# Changing a minibinder against a Corynebacterium otitidis protein

The target is the 3-hydroxyacyl-CoA dehydrogenase C-terminal domain-containing protein from Corynebacterium otitidis.

Target sequence: MGTDKTDPEVVDELYAFAESMGLEPVLVRKETSGFILNRLNIPLLNAGVALFLEGIADIADIDRTWRVSTGAPRGPFETYDIIGFRPVYDIRVAKDPDDEFAKILKKRIDAGKSGIADGEGFYRYDENGNKLGLAEEFVEDGK

Starting binder: MIYETEDFKMKQQINGGIIELKFLDKRTGKTMEIVVPNVTKEEREEVKAKFEELLEKAKELYSR

Co-folded model of the target and the binder:
Amino acid sequence: MGTDKTDPEVVDELYAFAESMGLEPVLVRKETSGFILNRLNIPLLNAGVALFLEGIADIADIDRTWRVSTGAPRGPFETYDIIGFRPVYDIRVAKDPDDEFAKILKKRIDAGKSGIADGEGFYRYDENGNKLGLAEEFVEDGK
Amino acid sequence: MIYETEDFKMKQQINGGIIELKFLDKRTGKTMEIVVPNVTKEEREEVKAKFEELLEKAKELYSR
């Protein structure tokens, strides 16, 4: 890419330079607010939450369905564990102070179980960050 | 962090384990985005250093 160009635009040269450092740039054809990733990820995350709150499937099954069906490395709730619950909580209550998912997140935040950085979020993690299974609060005993 | 001139704008932000950069070429309106997910605490400085190299490269390209 960068070695064959004779007269590229600045953005094209910068793109090639970013790639040379191991970064993953994306050219955006029109200026837009926010990031492409967020425009794609937020609806997915919200769909995962809706399935859970409607009782369609549990957290692990929603995540597994996504991973198996798409080849993605993580489903919605695994992604929330990486993001951490505080920024997610803040966004959701800003849109709706009575948000049901925010109430669940708040209980976890108050318990110090806000994601992988705390060793537990929706899932439990060992000291090396390996996922161990659902946090006990989300295990459906005797159902 | 924002760096802005007459020629371009580069914005970096951090959301948990995700570090993001947006570049806007003001003369053409073309933009470039970079998202680095799953960044550990130890990796943050490496990513920031790469973004600083990218900024210095942009400054160089607009000075020629």

All structures and binding outcomes here are computed predictions, with no measurement to confirm them.

## Step 1: T31I

Problem: Is the starting binder improved by T31I?

Solution: It appears so, in the prediction. On binder strand 4, isoleucine keeps threonine's backbone hydrogen bond to target V28 and its packing against target E31. It also packs against V28, a nonpolar contact that may explain the gain. This variant becomes the parent, the best design so far.

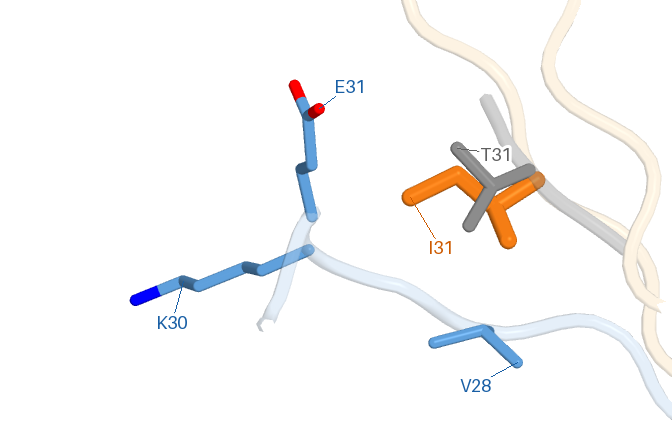
T31I beside target V28, K30 and E31, with the old side chain gray, the new one orange and target residues blue. In every panel, a dashed line is a polar contact in that particular model; a bond that most other predictions lack is treated as absent in the text.

## Step 2: V35T

Problem: Does V35T help or hurt?

Solution: Neither; predicted binding is about the same. The parent's valine, on strand 4, has no lasting hold on the target. Threonine reaches target L37, but that contact seems to add little. The parent stays.

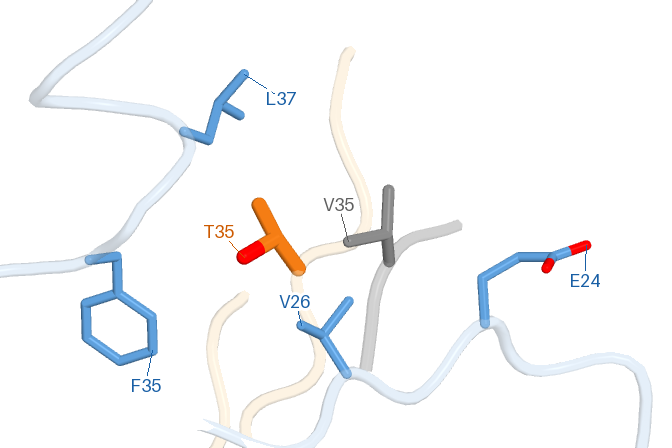
V35T near target F35 and L37.

## Step 3: M32K

Problem: Is the M32K variant a poorer binder than the parent?

Solution: Yes, it is predicted to be far poorer. Binder M32, on strand 4, nestles against target L14, Y15 and P25. With lysine, the complex cannot be modelled reliably, plausibly because burying a charge in this hydrophobic patch is costly. Methionine stays.

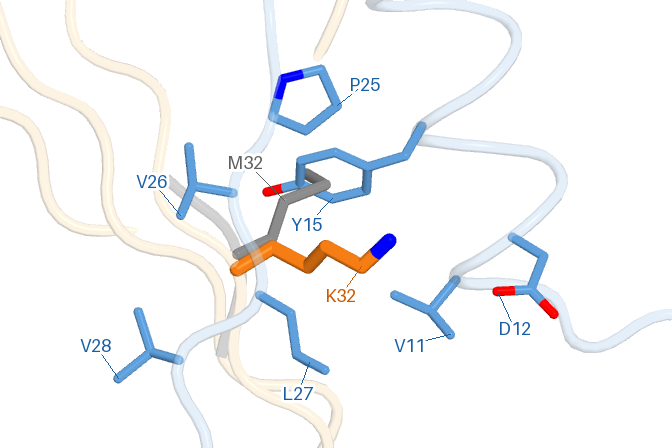
M32K near target Y15, P25 and L27.

## Step 4: D25L and E33M

Problem: Were the binder to carry D25L and E33M, how would it fare?

Solution: Likely worse than the parent, by prediction. On binder strand 3, L25 packs against target D7 and V11, where aspartate only grazed the surface. On strand 4, M33 keeps the backbone pairing with target V26 but loses glutamate's packing and hydrogen bond with target I36. That loss may outweigh the new contacts, though neither change is tested alone. Both are dropped.

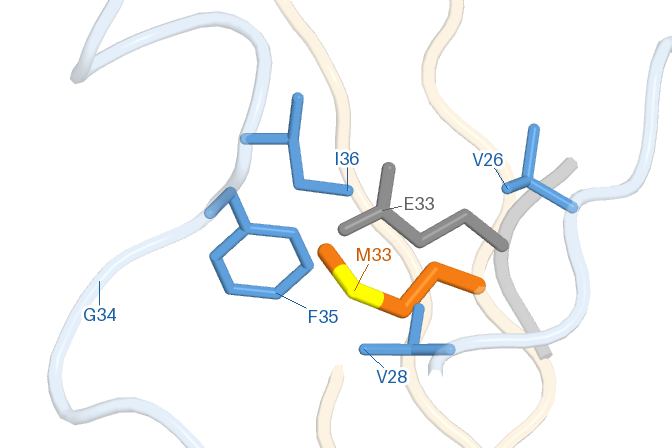
E33M among target V26, V28, F35 and I36.

## Step 5: E33I and F51W

Problem: Is the binder improved by E33I with F51W?

Solution: It appears not; predicted binding worsens. Binder I33 gives up packing against target F35 and I36, along with the hydrogen bond to the I36 backbone. In the binder's helix, W51 loses phenylalanine's contact with target L23. Either loss could be responsible, and the parent stands.

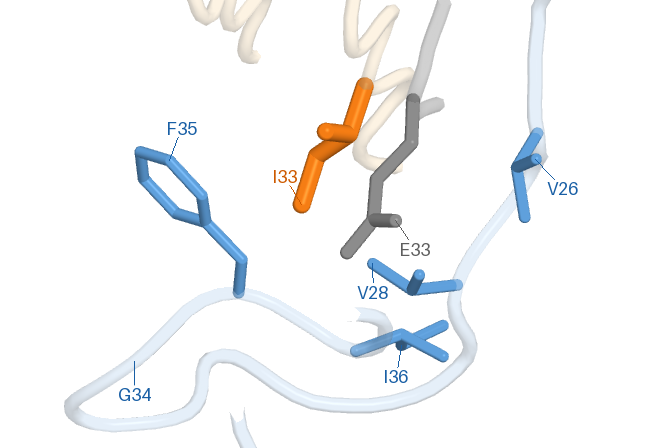
E33I among target V26, V28, F35 and I36.

## Step 6: G17R and E53A

Problem: Do G17R and E53A help or hurt?

Solution: They help, according to the prediction. In a binder loop, glycine only brushed target I82, whereas R17 forms a backbone hydrogen bond with it and packs against target I116. In the helix, A53 touches target F17 and M21 as glutamate did, but without a charge beside those nonpolar residues. Either change could contribute, and both enter the parent.

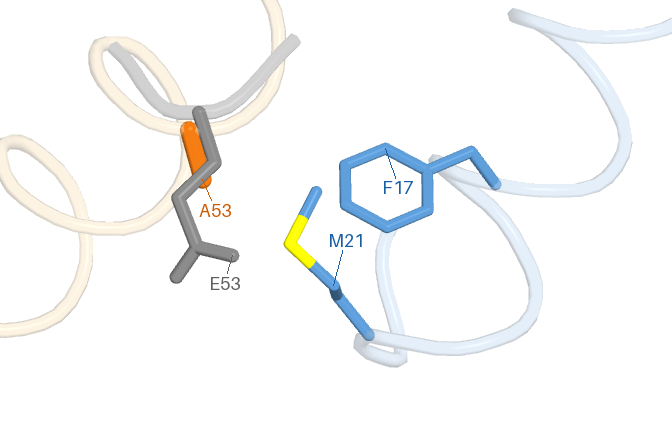
E53A beside target F17 and M21.

## Step 7: R17N and L21I

Problem: Is the variant with R17N and L21I a poorer binder than the parent?

Solution: Yes, it is computed to be poorer. Binder N17 touches target I82 but loses the backbone hydrogen bond and the reach to target I116. Binder position 21, on strand 3, only skims target F35 with either side chain, so the loop change seems the likelier cause. Neither is kept.

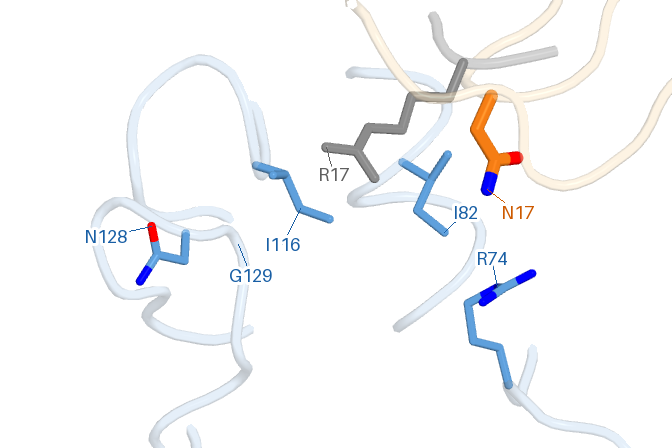
R17N near target R74, I82 and I116.

## Step 8: E20Q and Y62F

Problem: How would the binder fare with E20Q and Y62F?

Solution: Far better than the parent, the prediction suggests. On binder strand 3, Q20 keeps glutamate's contact with target F35, adds target L37 and hydrogen-bonds to target N38. A neutral amide may suit this partly nonpolar site better than a charge. In the helix, F62 rests on target V10 as tyrosine did. The contacts point to Q20 without isolating it, and both changes carry forward.

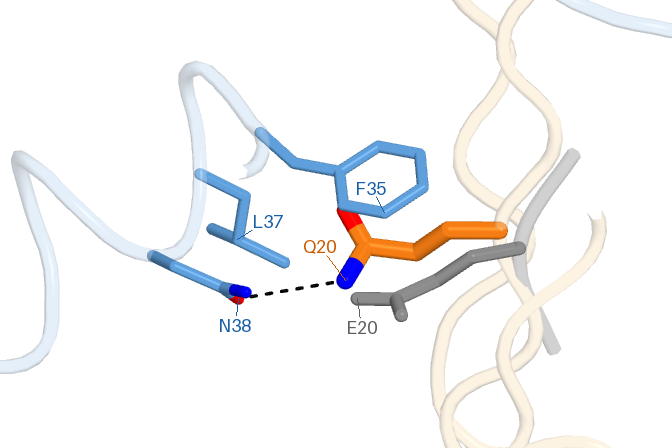
E20Q beside target F35, L37 and N38.

## Step 9: F23L and E33L

Problem: Do F23L and E33L improve the binder?

Solution: It appears not; predicted binding worsens sharply. On binder strand 3, the smaller L23 keeps target L14 but loses target V11. Binder L33 preserves glutamate's packing, yet its side chain cannot hydrogen-bond to the target I36 backbone. Both losses may matter, and the parent is retained.

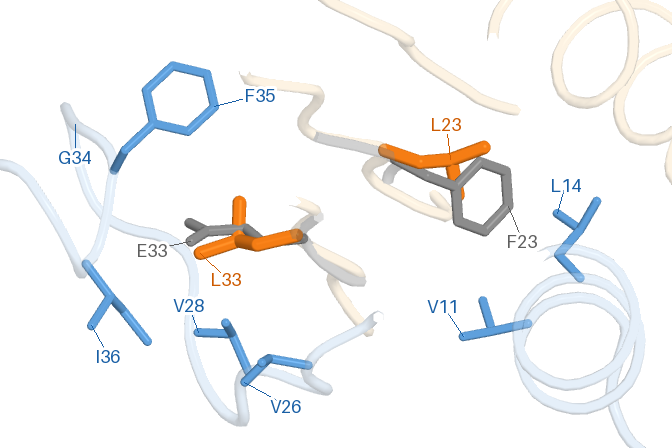
E33L and F23L with target V11, L14, F35 and I36.

## Step 10: I18K and L24F

Problem: Does pairing I18K with L24F help or hurt?

Solution: It hurts predicted binding greatly. Both positions lie on binder strand 3. I18 packs against target I82 and I83, while lysine keeps only I83 and brings a charge to a nonpolar surface, a plausible penalty. Binder position 24 hardly meets target E31 either way. Both changes are discarded.

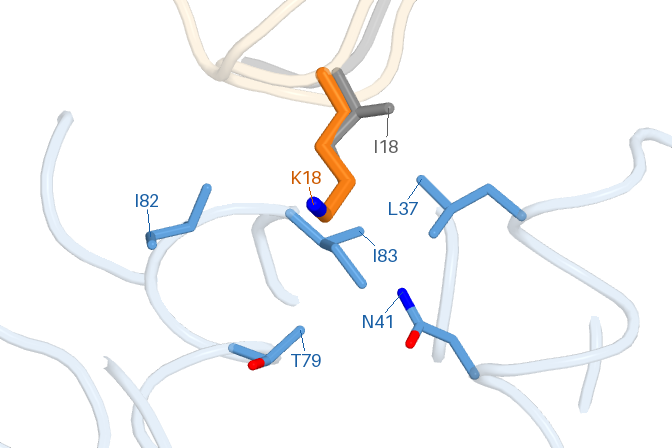
I18K near target I82 and I83.

## Step 11: K50A and K57Y

Problem: Do K50A and K57Y make a poorer binder than the parent?

Solution: No, a predicted equivalent. In the binder's helix, A50 loses lysine's hydrogen bond to the target M21 backbone and its contact with target L23. Y57 keeps target L14 and F17 and adds packing and a hydrogen bond with target E13. Losses and gains may cancel. The parent stays.

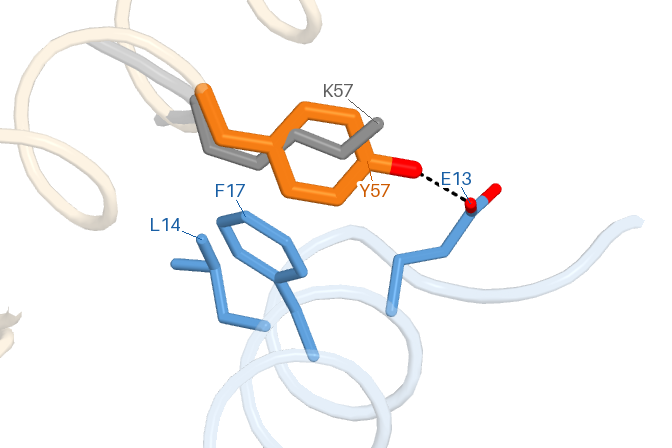
K57Y beside target E13, L14 and F17.

## Step 12: M10R and L61S

Problem: Were the binder to carry M10R and L61S, how would it compare with the parent?

Solution: It is expected to bind far worse. In the binder's helix, L61 packs against target V10 and E13. Serine still touches V10 and hydrogen-bonds to E13, but offers much less nonpolar surface. Binder position 10, on strand 2, makes no consistent target contact either way, though arginine might disturb the fold. Neither change is adopted.

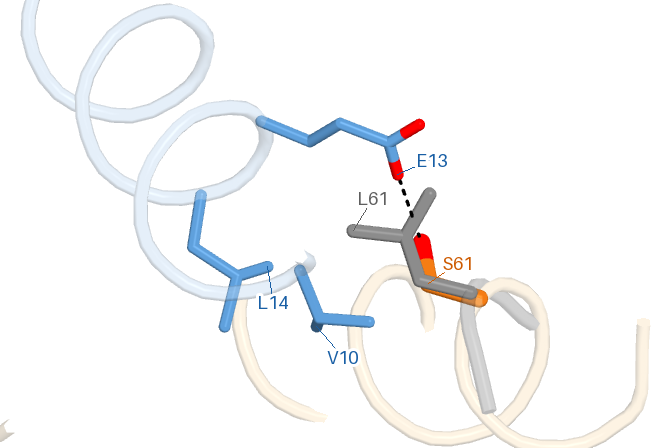
L61S near target V10, E13 and L14.

## Step 13: K30Y and F62P

Problem: Is the binder improved by K30Y and F62P?

Solution: It appears not; modelled binding weakens. On binder strand 4, Y30 keeps target V11 but loses lysine's salt bridge to target E9. Binder P62 nearly loses touch with target V10 and may distort the end of the helix. Either could hurt, and both are dropped.

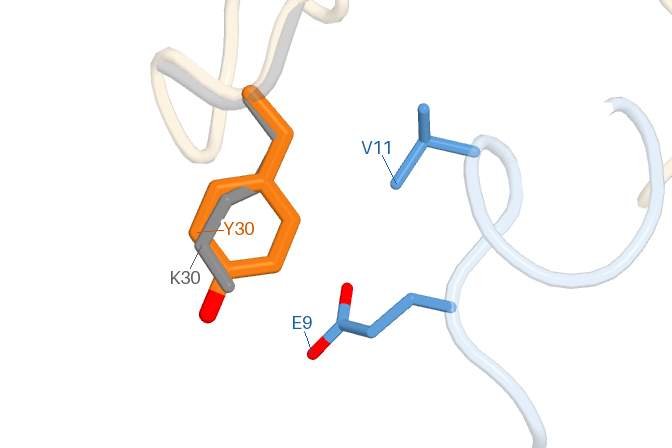
K30Y beside target E9 and V11.

## Step 14: R64Q

Problem: Does R64Q help or hurt?

Solution: Neither, as computed. The binder's last residue loses its salt bridge to target E13 and finds no stable replacement, suggesting that this ion pair contributes little. The parent keeps arginine.

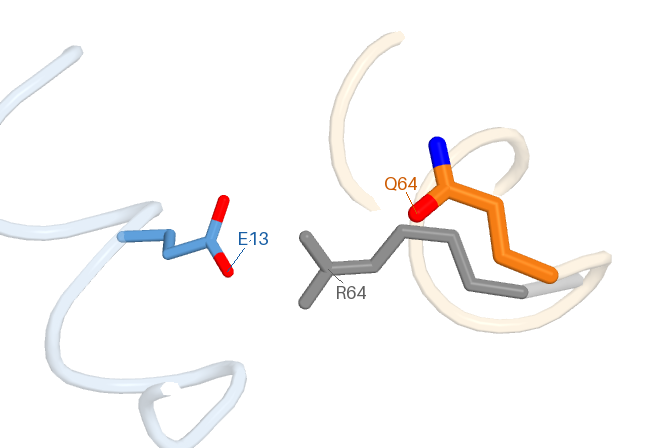
R64Q near target E13.

## Step 15: M32K and K57D

Problem: Is the variant with M32K and K57D a poorer binder than the parent?

Solution: Yes, far poorer by prediction, with no dependable bound structure. Binder M32 normally meets target L14, Y15 and P25, and binder K57 lies against target L14 and F17. M32K was very damaging alone in step 3, so the effect of K57D cannot be read here. The parent stands.

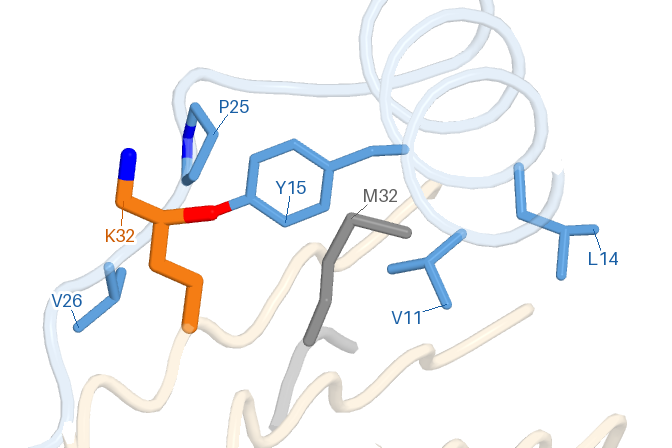
M32K near target L14, Y15 and P25.

## Step 16: Q20I and E33L

Problem: How would a binder carrying Q20I and E33L fare?

Solution: Far worse than the parent, the prediction indicates, and its placement on the target is uncertain. Neither new side chain can supply the hydrogen bonds that binder Q20 and E33 make to target N38 and I36, a possible explanation. Neither is kept.

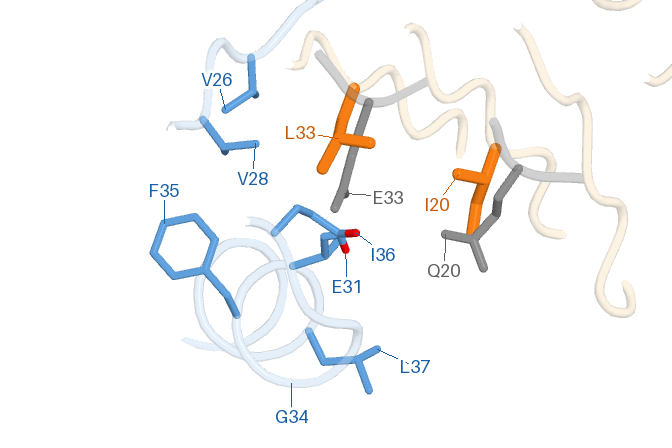
E33L and Q20I with target V28, F35, I36 and L37.

## The resulting design

The best design carries G17R, E20Q, T31I, E53A and Y62F, and is predicted to bind far better than the start, with a confidently modelled interface.

Final binder: MIYETEDFKMKQQINGRIIQLKFLDKRTGKIMEIVVPNVTKEEREEVKAKFEALLEKAKELFSR

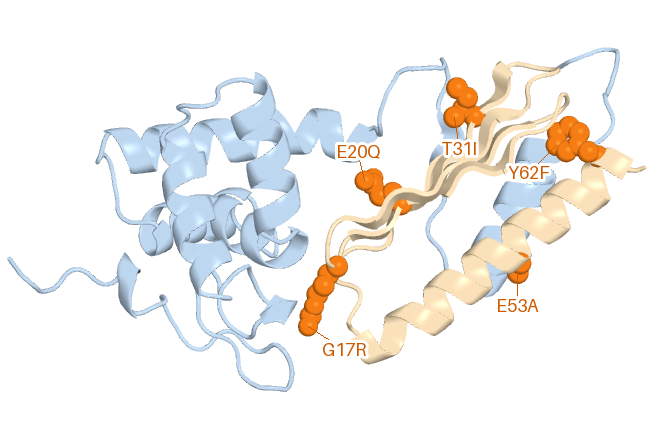
The whole final complex, with the target pale blue, the binder pale orange and side chains that differ from the start as orange spheres.

## What this target wants

The predictions favor a binder whose strand 4 pairs with the backbone of target V26 and V28, with isoleucine at binder position 31 and a hydrophobic side chain such as methionine at 32. Both preferences rest on single changes.

The other preferences are inferred from paired changes. Around target F35 to N38, the predictions favor side chains that both pack and hydrogen-bond, namely binder Q20 and E33. Binder R17 and I18 suit the patch around target I82, bulky nonpolar binder F23, L61 and F62 cover the target helix from V10 to L14, and binder K30 complements target E9.

The changes to avoid are lysine at binder position 32 and, less certainly, lysine at 18, nonpolar replacements at 33, serine at 61 and proline at 62. Binder positions 35 and 64 appear more tolerant.